Q: The target is a plasmid stabilization protein from Flavobacteriales.

Target sequence: MKVLLSSIAKNDIKLLMRVFNAEEQHKDKYFLNDLKESIYKILNDSENTDIKSKEMQVYETENFPVQIHYLFEDNDCLFITAIFKSNN

Starting minibinder sequence: MSLPEILAKFYRGLRAARTPKEFAQAFRDFYRAERGIPPPEPLYDVFREVLQALHEGLQAGKPPAEILREVEGRFPDFFAEVERWEREYLN

The two are predicted to dock like this:
Amino acid sequence: MKVLLSSIAKNDIKLLMRVFNAEEQHKDKYFLNDLKESIYKILNDSENTDIKSKEMQVYETENFPVQIHYLFEDNDCLFITAIFKSNN
Amino acid sequence: MSLPEILAKFYRGLRAARTPKEFAQAFRDFYRAERGIPPPEPLYDVFREVLQALHEGLQAGKPPAEILREVEGRFPDFFAEVERWEREYLN
């Protein structure tokens, strides 16, 4: 399955890396790893369902206060639309 | 296609939506259109807040008209500019 990011999501990652690195050295690397693991979990869950979802969905990352907004497009594409910092 | 034109089309789609699925379709169309265009720096912070507010309304299950009315009330200068772009680029 392909993973695509919107221009907004790409810029969100850059911003969040700066924020987390400012909080603690190397926290940006931990954030990227947590983000990659979260995307992997989204992909794995989709393989076990026969759902053709066109609605936008949200995944809360486990170790960072971050929401991944995504949708599945036709032909095996996970499209990540935005990445927001959670309010809490 | 320019970012003002893409935003104008997005707004038109949001206003035309009668169901949450139609509202979500406007987001899909917007994200597909903007995929290759980097967000301009001065507009980015306000637009992110607008996007997040729209997403929160959709996730709360609110009717499209209610979501849009509430977000327009929070960001009136932003939507006044988008309405101007809609008139300029789409008519």

A: All structures and binding outcomes discussed here are computed predictions, not measurements.

Q: The first trial is L51I, in the binder's third helix, where leucine rests against target I8 and F84. Does it favour or disfavour binding?

A: It is predicted to do neither, so the starting design stays. Isoleucine only grazes those residues, and binder Y31 loses contact with target M56. Snug packing at position 51 seems dispensable.

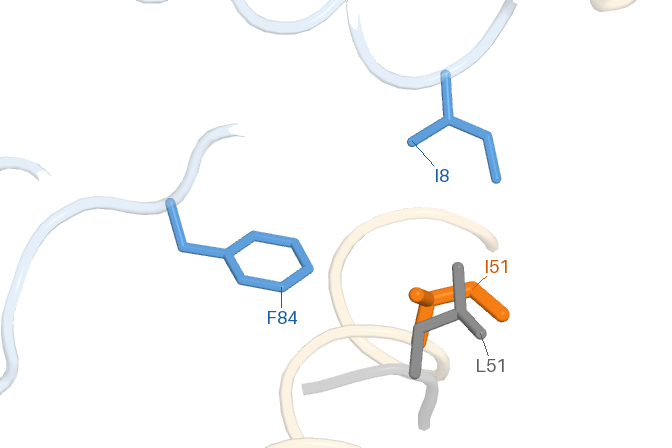
L51I, with the old side chain in gray, the new one in orange, and target I8 and F84 in blue. Dashes in these pictures mark polar contacts in a single prediction; only those that persist from model to model count as bonds in the text.

Q: Binder K21, in the second helix, just brushes target E55. Is K21N a gain or a loss?

A: Seemingly a wash in the predictions. Asparagine finds no lasting partner, and binder Y31 again loses target M56. The lysine probably contributes little in this design.

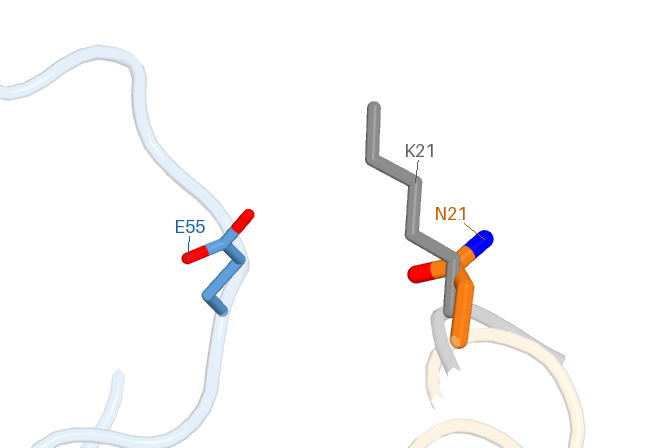
K21N beside target E55.

Q: In the third helix, binder R48 forms a salt bridge with target D12 and lies against L15. Does R48K enhance affinity over the best design so far?

A: No, predicted affinity is comparable. Lysine keeps the bridge and leans on target F84, while binder Y44 picks up target L15 and binder E56 loses its hydrogen bond to target N87. Either positive side chain appears to serve.

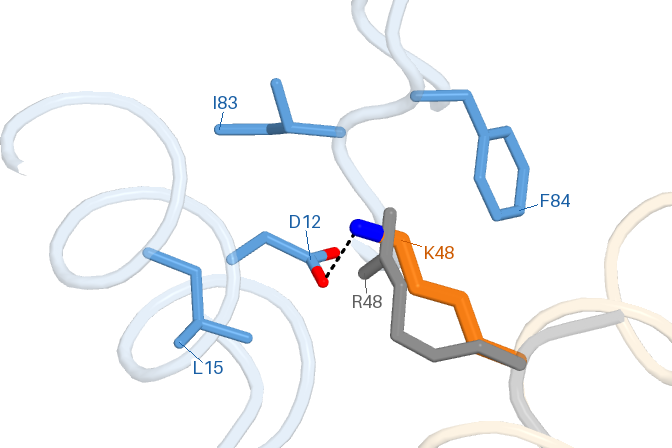
R48K with target D12, L15, I83 and F84.

Q: Binder loop residue R35 forms a salt bridge with target E73, touches F79 and hydrogen-bonds to S7 through its backbone. Is R35G harmful or helpful?

A: Neither, as modelled. Glycine keeps only the backbone bond, and binder Y31 loses target M56. This suggests that the arginine's salt bridge adds little.

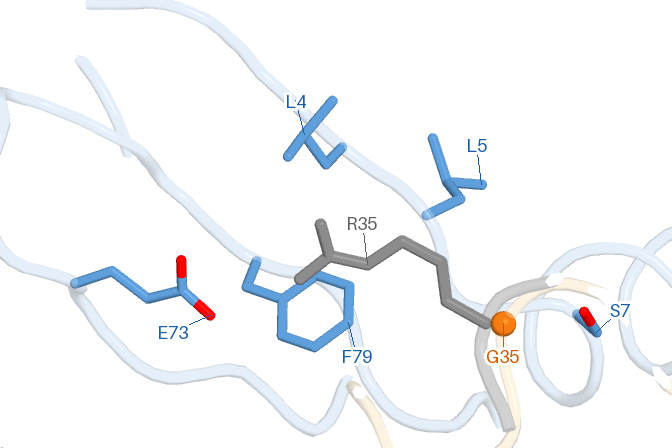
R35G with target S7, E73 and F79.

Q: Binder F30, in the second helix, sits against target I8. Should F30R be considered a gain-of-binding change?

A: No, it is predicted to lose binding and is dropped. The variant has no reliable placement on the target, so its contacts are unknown. A charge is plausibly unwelcome beside the nonpolar I8.

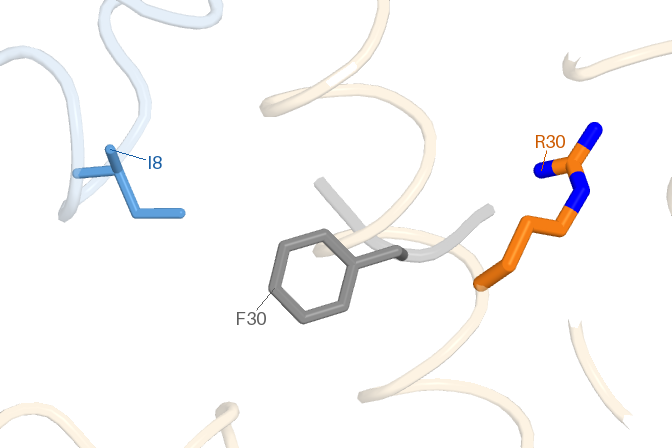
F30R, overlaid on the earlier design's pose, beside target I8.

Q: Binder H55, in the third helix, nestles among target M56, H69 and F84 and hydrogen-bonds to H69. Does H55R lose or gain affinity?

A: It loses predicted affinity, so histidine stays. How this variant would dock is uncertain. A long, charged arginine probably cannot replace a compact ring that both packs and hydrogen-bonds.

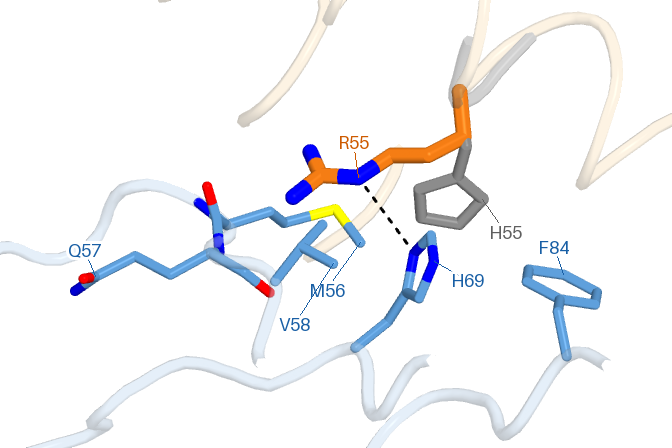
H55R with target M56, V58, H69 and F84.

Q: Binder R32, in the second helix, makes a salt bridge with target E73. Does R32S favour or disfavour binding?

A: It does neither in the predictions. Serine only skims target E73 and F79, and binder E34 stops packing against target I8. This bridge to E73 also looks expendable.

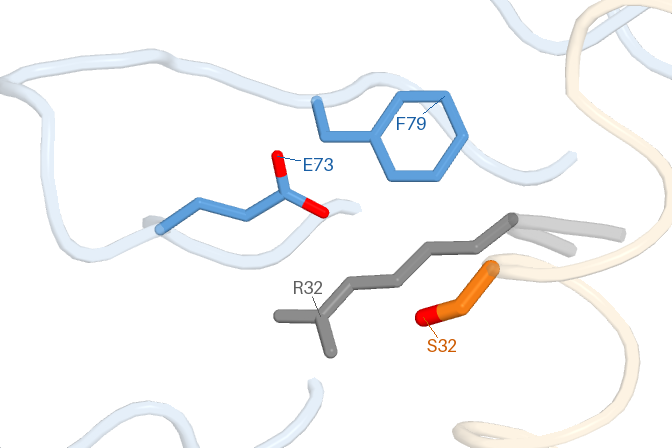
R32S with target E73 and F79.

Q: Back at the binder's loop, where R35 meets target S7, E73 and F79, is R35A a gain or a loss?

A: Seemingly neither, as computed. Alanine retains just a faint contact with S7, so even this position's backbone hydrogen bond appears optional.

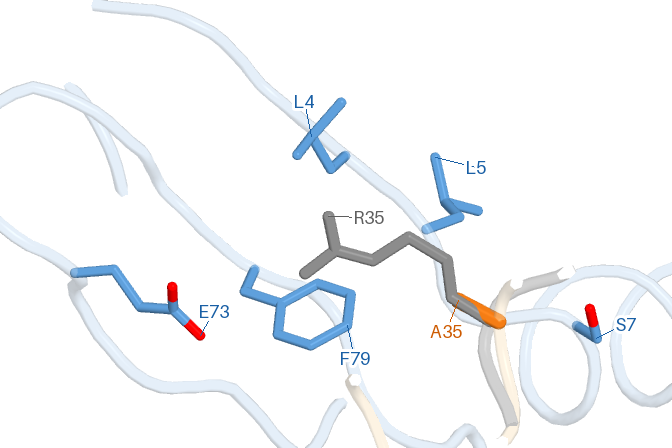
R35A near target S7, E73 and F79.

Q: Binder Y31, in the second helix, lies across target I8, M56, F79 and T81. Does Y31F show enhanced affinity?

A: No, modelled affinity is comparable. Phenylalanine trades target M56 for S6 and keeps the rest, while binder R28 gains a hydrogen bond to the backbone of target F72. The ring likely matters more than its hydroxyl.

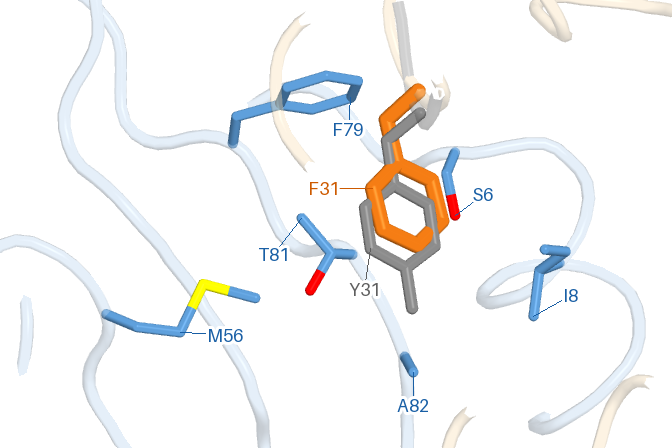
Y31F among target S6, I8, M56, F79 and T81.

Q: Binder E56, in the third helix, hydrogen-bonds to target N87. Is E56T harmful or helpful?

A: Apparently neither, by prediction. Threonine makes no persistent contact, while binder R48 gains packing against target D12. A polar bond to a target loop may be worth little when water can replace it.

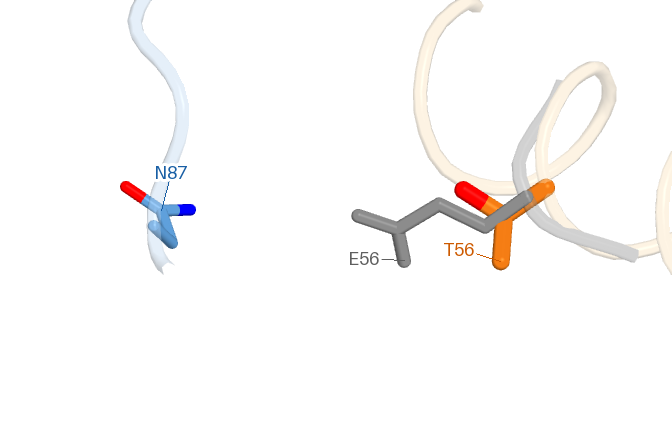
E56T beside target N87.

Q: K21R lengthens the binder side chain that grazes target E55, keeping its charge. Is it a gain-of-binding change?

A: No, the computed effect is neutral. Arginine, like asparagine, has no stable contact with the target, so extra reach seems to offer nothing here.

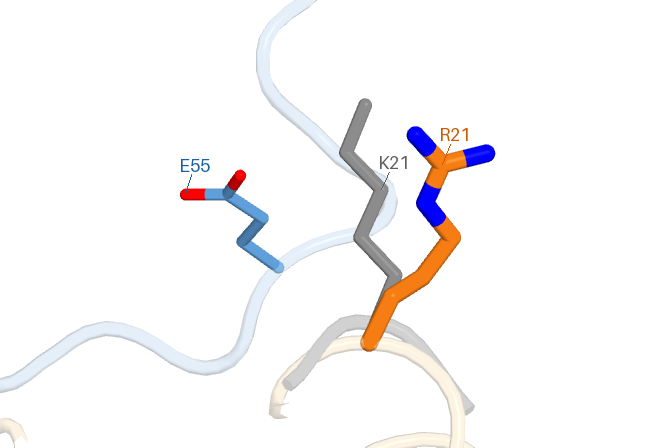
K21R beside target E55.

Q: Binder Q52, in the third helix, rests on target F84. Does Q52E lose or gain affinity?

A: Neither gain nor loss is predicted. Glutamate still rests on F84, though binder E56 loses its bond to target N87. The similar shape presumably preserves packing despite the new charge.

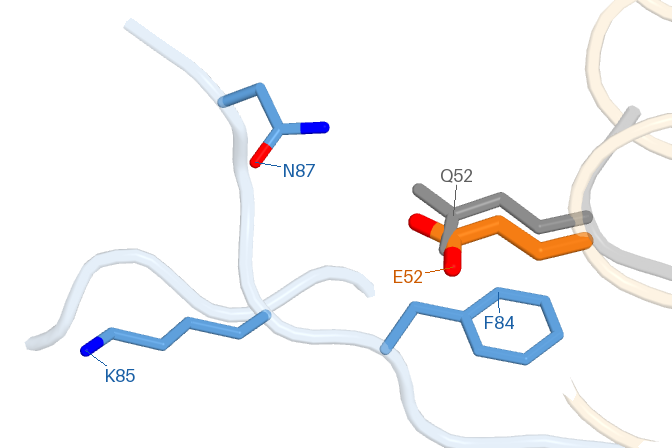
Q52E with target F84, K85 and N87.

Q: Binder F47, also in the third helix, scarcely reaches target I8. Does F47W favour or disfavour binding?

A: It is expected to do neither. The larger tryptophan does settle against I8, so more contact alone is apparently not enough.

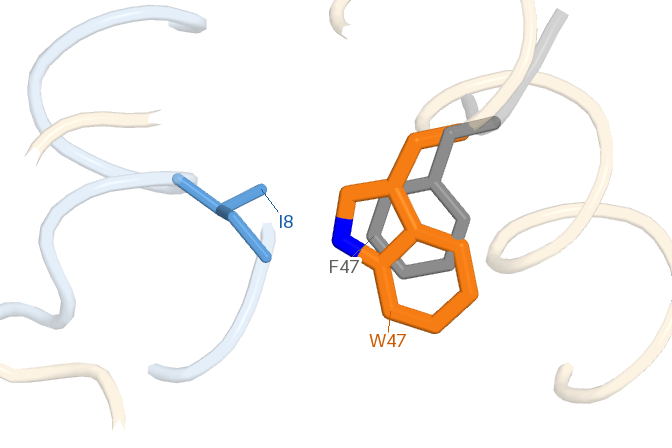
F47W beside target I8.

Q: R35E reverses the charge of the binder loop residue that pairs with target E73 and touches S7 and F79. Is that a gain or a loss?

A: A predicted wash. Glutamate only brushes S7, and binder R28 loses its hydrogen bond to the backbone of target K54. Charge seems unimportant at position 35.

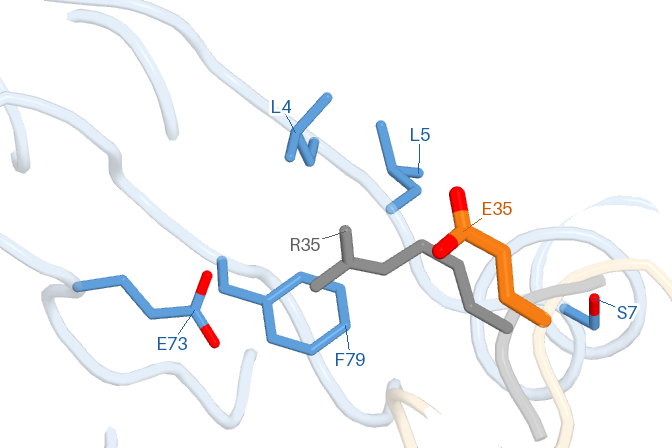
R35E with target S7, E73 and F79.

Q: Binder R28, in the second helix, bonds to that K54 backbone and lies against target K54 and L71. Does R28N enhance affinity?

A: No, computed affinity is comparable, and the start remains the best design so far. The shorter asparagine keeps only L71, suggesting that arginine's contacts with K54 bring little net benefit.

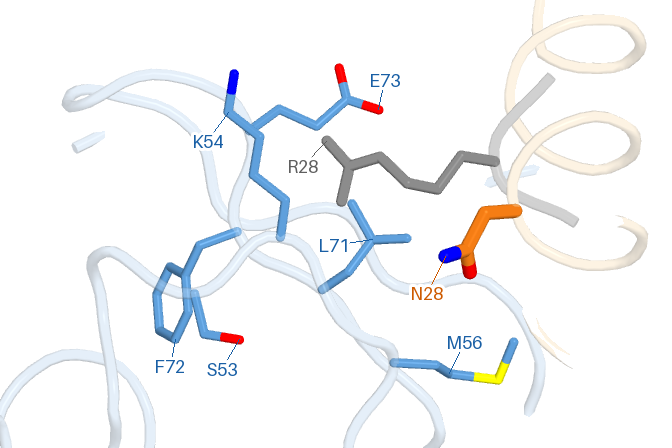
R28N with target K54, M56 and L71.

Q: Binder F27, in the second helix, presses against target M56. Is F27L harmful or helpful?

A: Helpful, by a large predicted margin, and it is carried forward. Leucine only grazes M56. Elsewhere, binder K21 gains a salt bridge with target E55, binder Y44 a hydrogen bond to the backbone of target N11, and binder Q59 one to target Q67. Binder F30 loses its packing against target I8, binder R35 its backbone bond to target S7, and binder R48 its bridge to target D12.

These exchanges do not clearly explain so large a gain. Perhaps removing the bulky ring lets the helices settle more comfortably on the target.

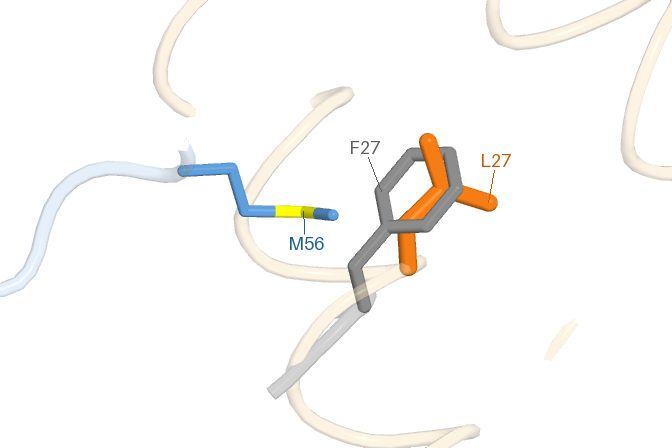
F27L beside target M56.

Q: With L27 in place, binder R28 touches only target L71. Should R28K be considered a gain-of-binding change?

A: Yes, it gains predicted binding and joins F27L. Lysine hydrogen-bonds to the backbone of target K54, forms a salt bridge with E55 and lies against M56 and L71. Binder L27 now sits against M56, and binder R35 regains its bond to target S7. Binder K21, Y31 and Q59 lose their contacts with target E55, M56 and Q67, respectively.

Lysine may fit this loop better than arginine's broad tip does, while offering reach and charge that asparagine lacks, although asparagine was tried only alongside F27.

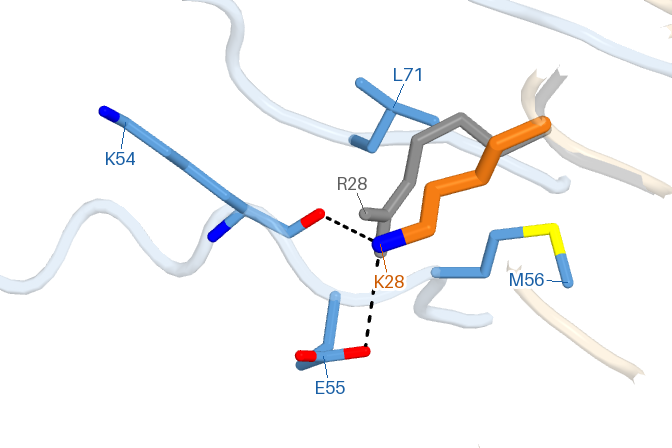
R28K with target K54, E55, M56 and L71.

Q: In the design carrying L27 and K28, binder F47 lies against target I8. Does F47L lose or gain affinity?

A: It gains modelled affinity and is kept. Leucine still meets I8, binder R48 recovers its bridge to target D12, and the backbone bond to target S7 passes from binder R35 to G36. A smaller nonpolar side chain may help its neighbours seat well, whereas the larger tryptophan brings no benefit in the starting design.

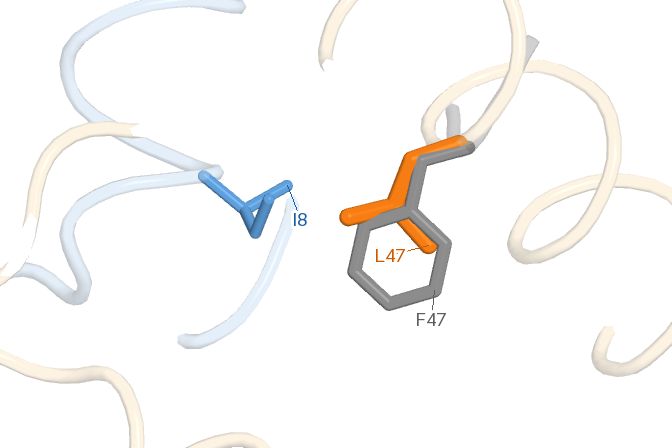
F47L beside target I8.

Q: Binder R35 now touches only target F79. Does R35Y favour or disfavour binding?

A: Neither is predicted, so arginine stays. Tyrosine spreads over target L4, L5 and F79, and binder R32 also reaches F79, but binder R48 loses its bridge to target D12. As with glycine, alanine and glutamate, this loop position seems indifferent to its side chain.

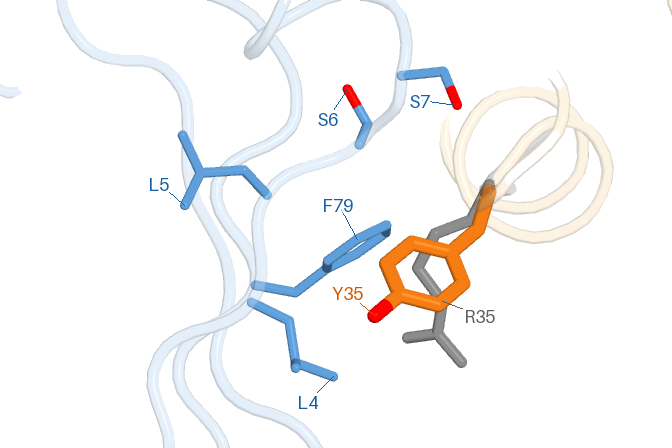
R35Y with target L4, L5 and F79.

Q: Which design is best overall?

A: The one carrying F27L, R28K and F47L. It is predicted to bind far better than the start, and its interface is modelled with confidence.

Final sequence: MSLPEILAKFYRGLRAARTPKEFAQALKDFYRAERGIPPPEPLYDVLREVLQALHEGLQAGKPPAEILREVEGRFPDFFAEVERWEREYLN

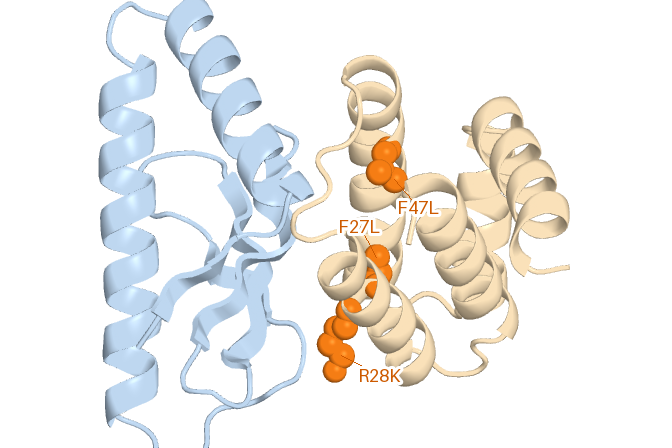
The final complex, with the target in pale blue, the binder in pale orange and the side chains changed by F27L, R28K and F47L as orange spheres.

Q: What does this target want from a binder?

A: The predictions favour well-fitted nonpolar packing around target I8 and M56. Binder Y31, Y44, L47 and L51 gather around I8, while binder L27, K28 and H55 cover M56. Leucine is preferred to phenylalanine at binder position 47 and especially at 27. Position 28 favours lysine, which also reaches target E55 and the K54 backbone, and position 31 accepts tyrosine or phenylalanine.

Polar contacts border this packing: binder E34 and the following loop bond to target S7, binder Y44 and R48 engage target D12, and binder H55 bonds to target H69. Lysine also serves at 48, while E34 and Y44 are never varied, so their importance is only inferred.

The predictions argue against arginine in place of binder F30 or H55. Positions 21, 32, 35, 52 and 56 tolerate the changes tried without improving, which suggests that fit near the nonpolar centre matters more than extra contacts around it.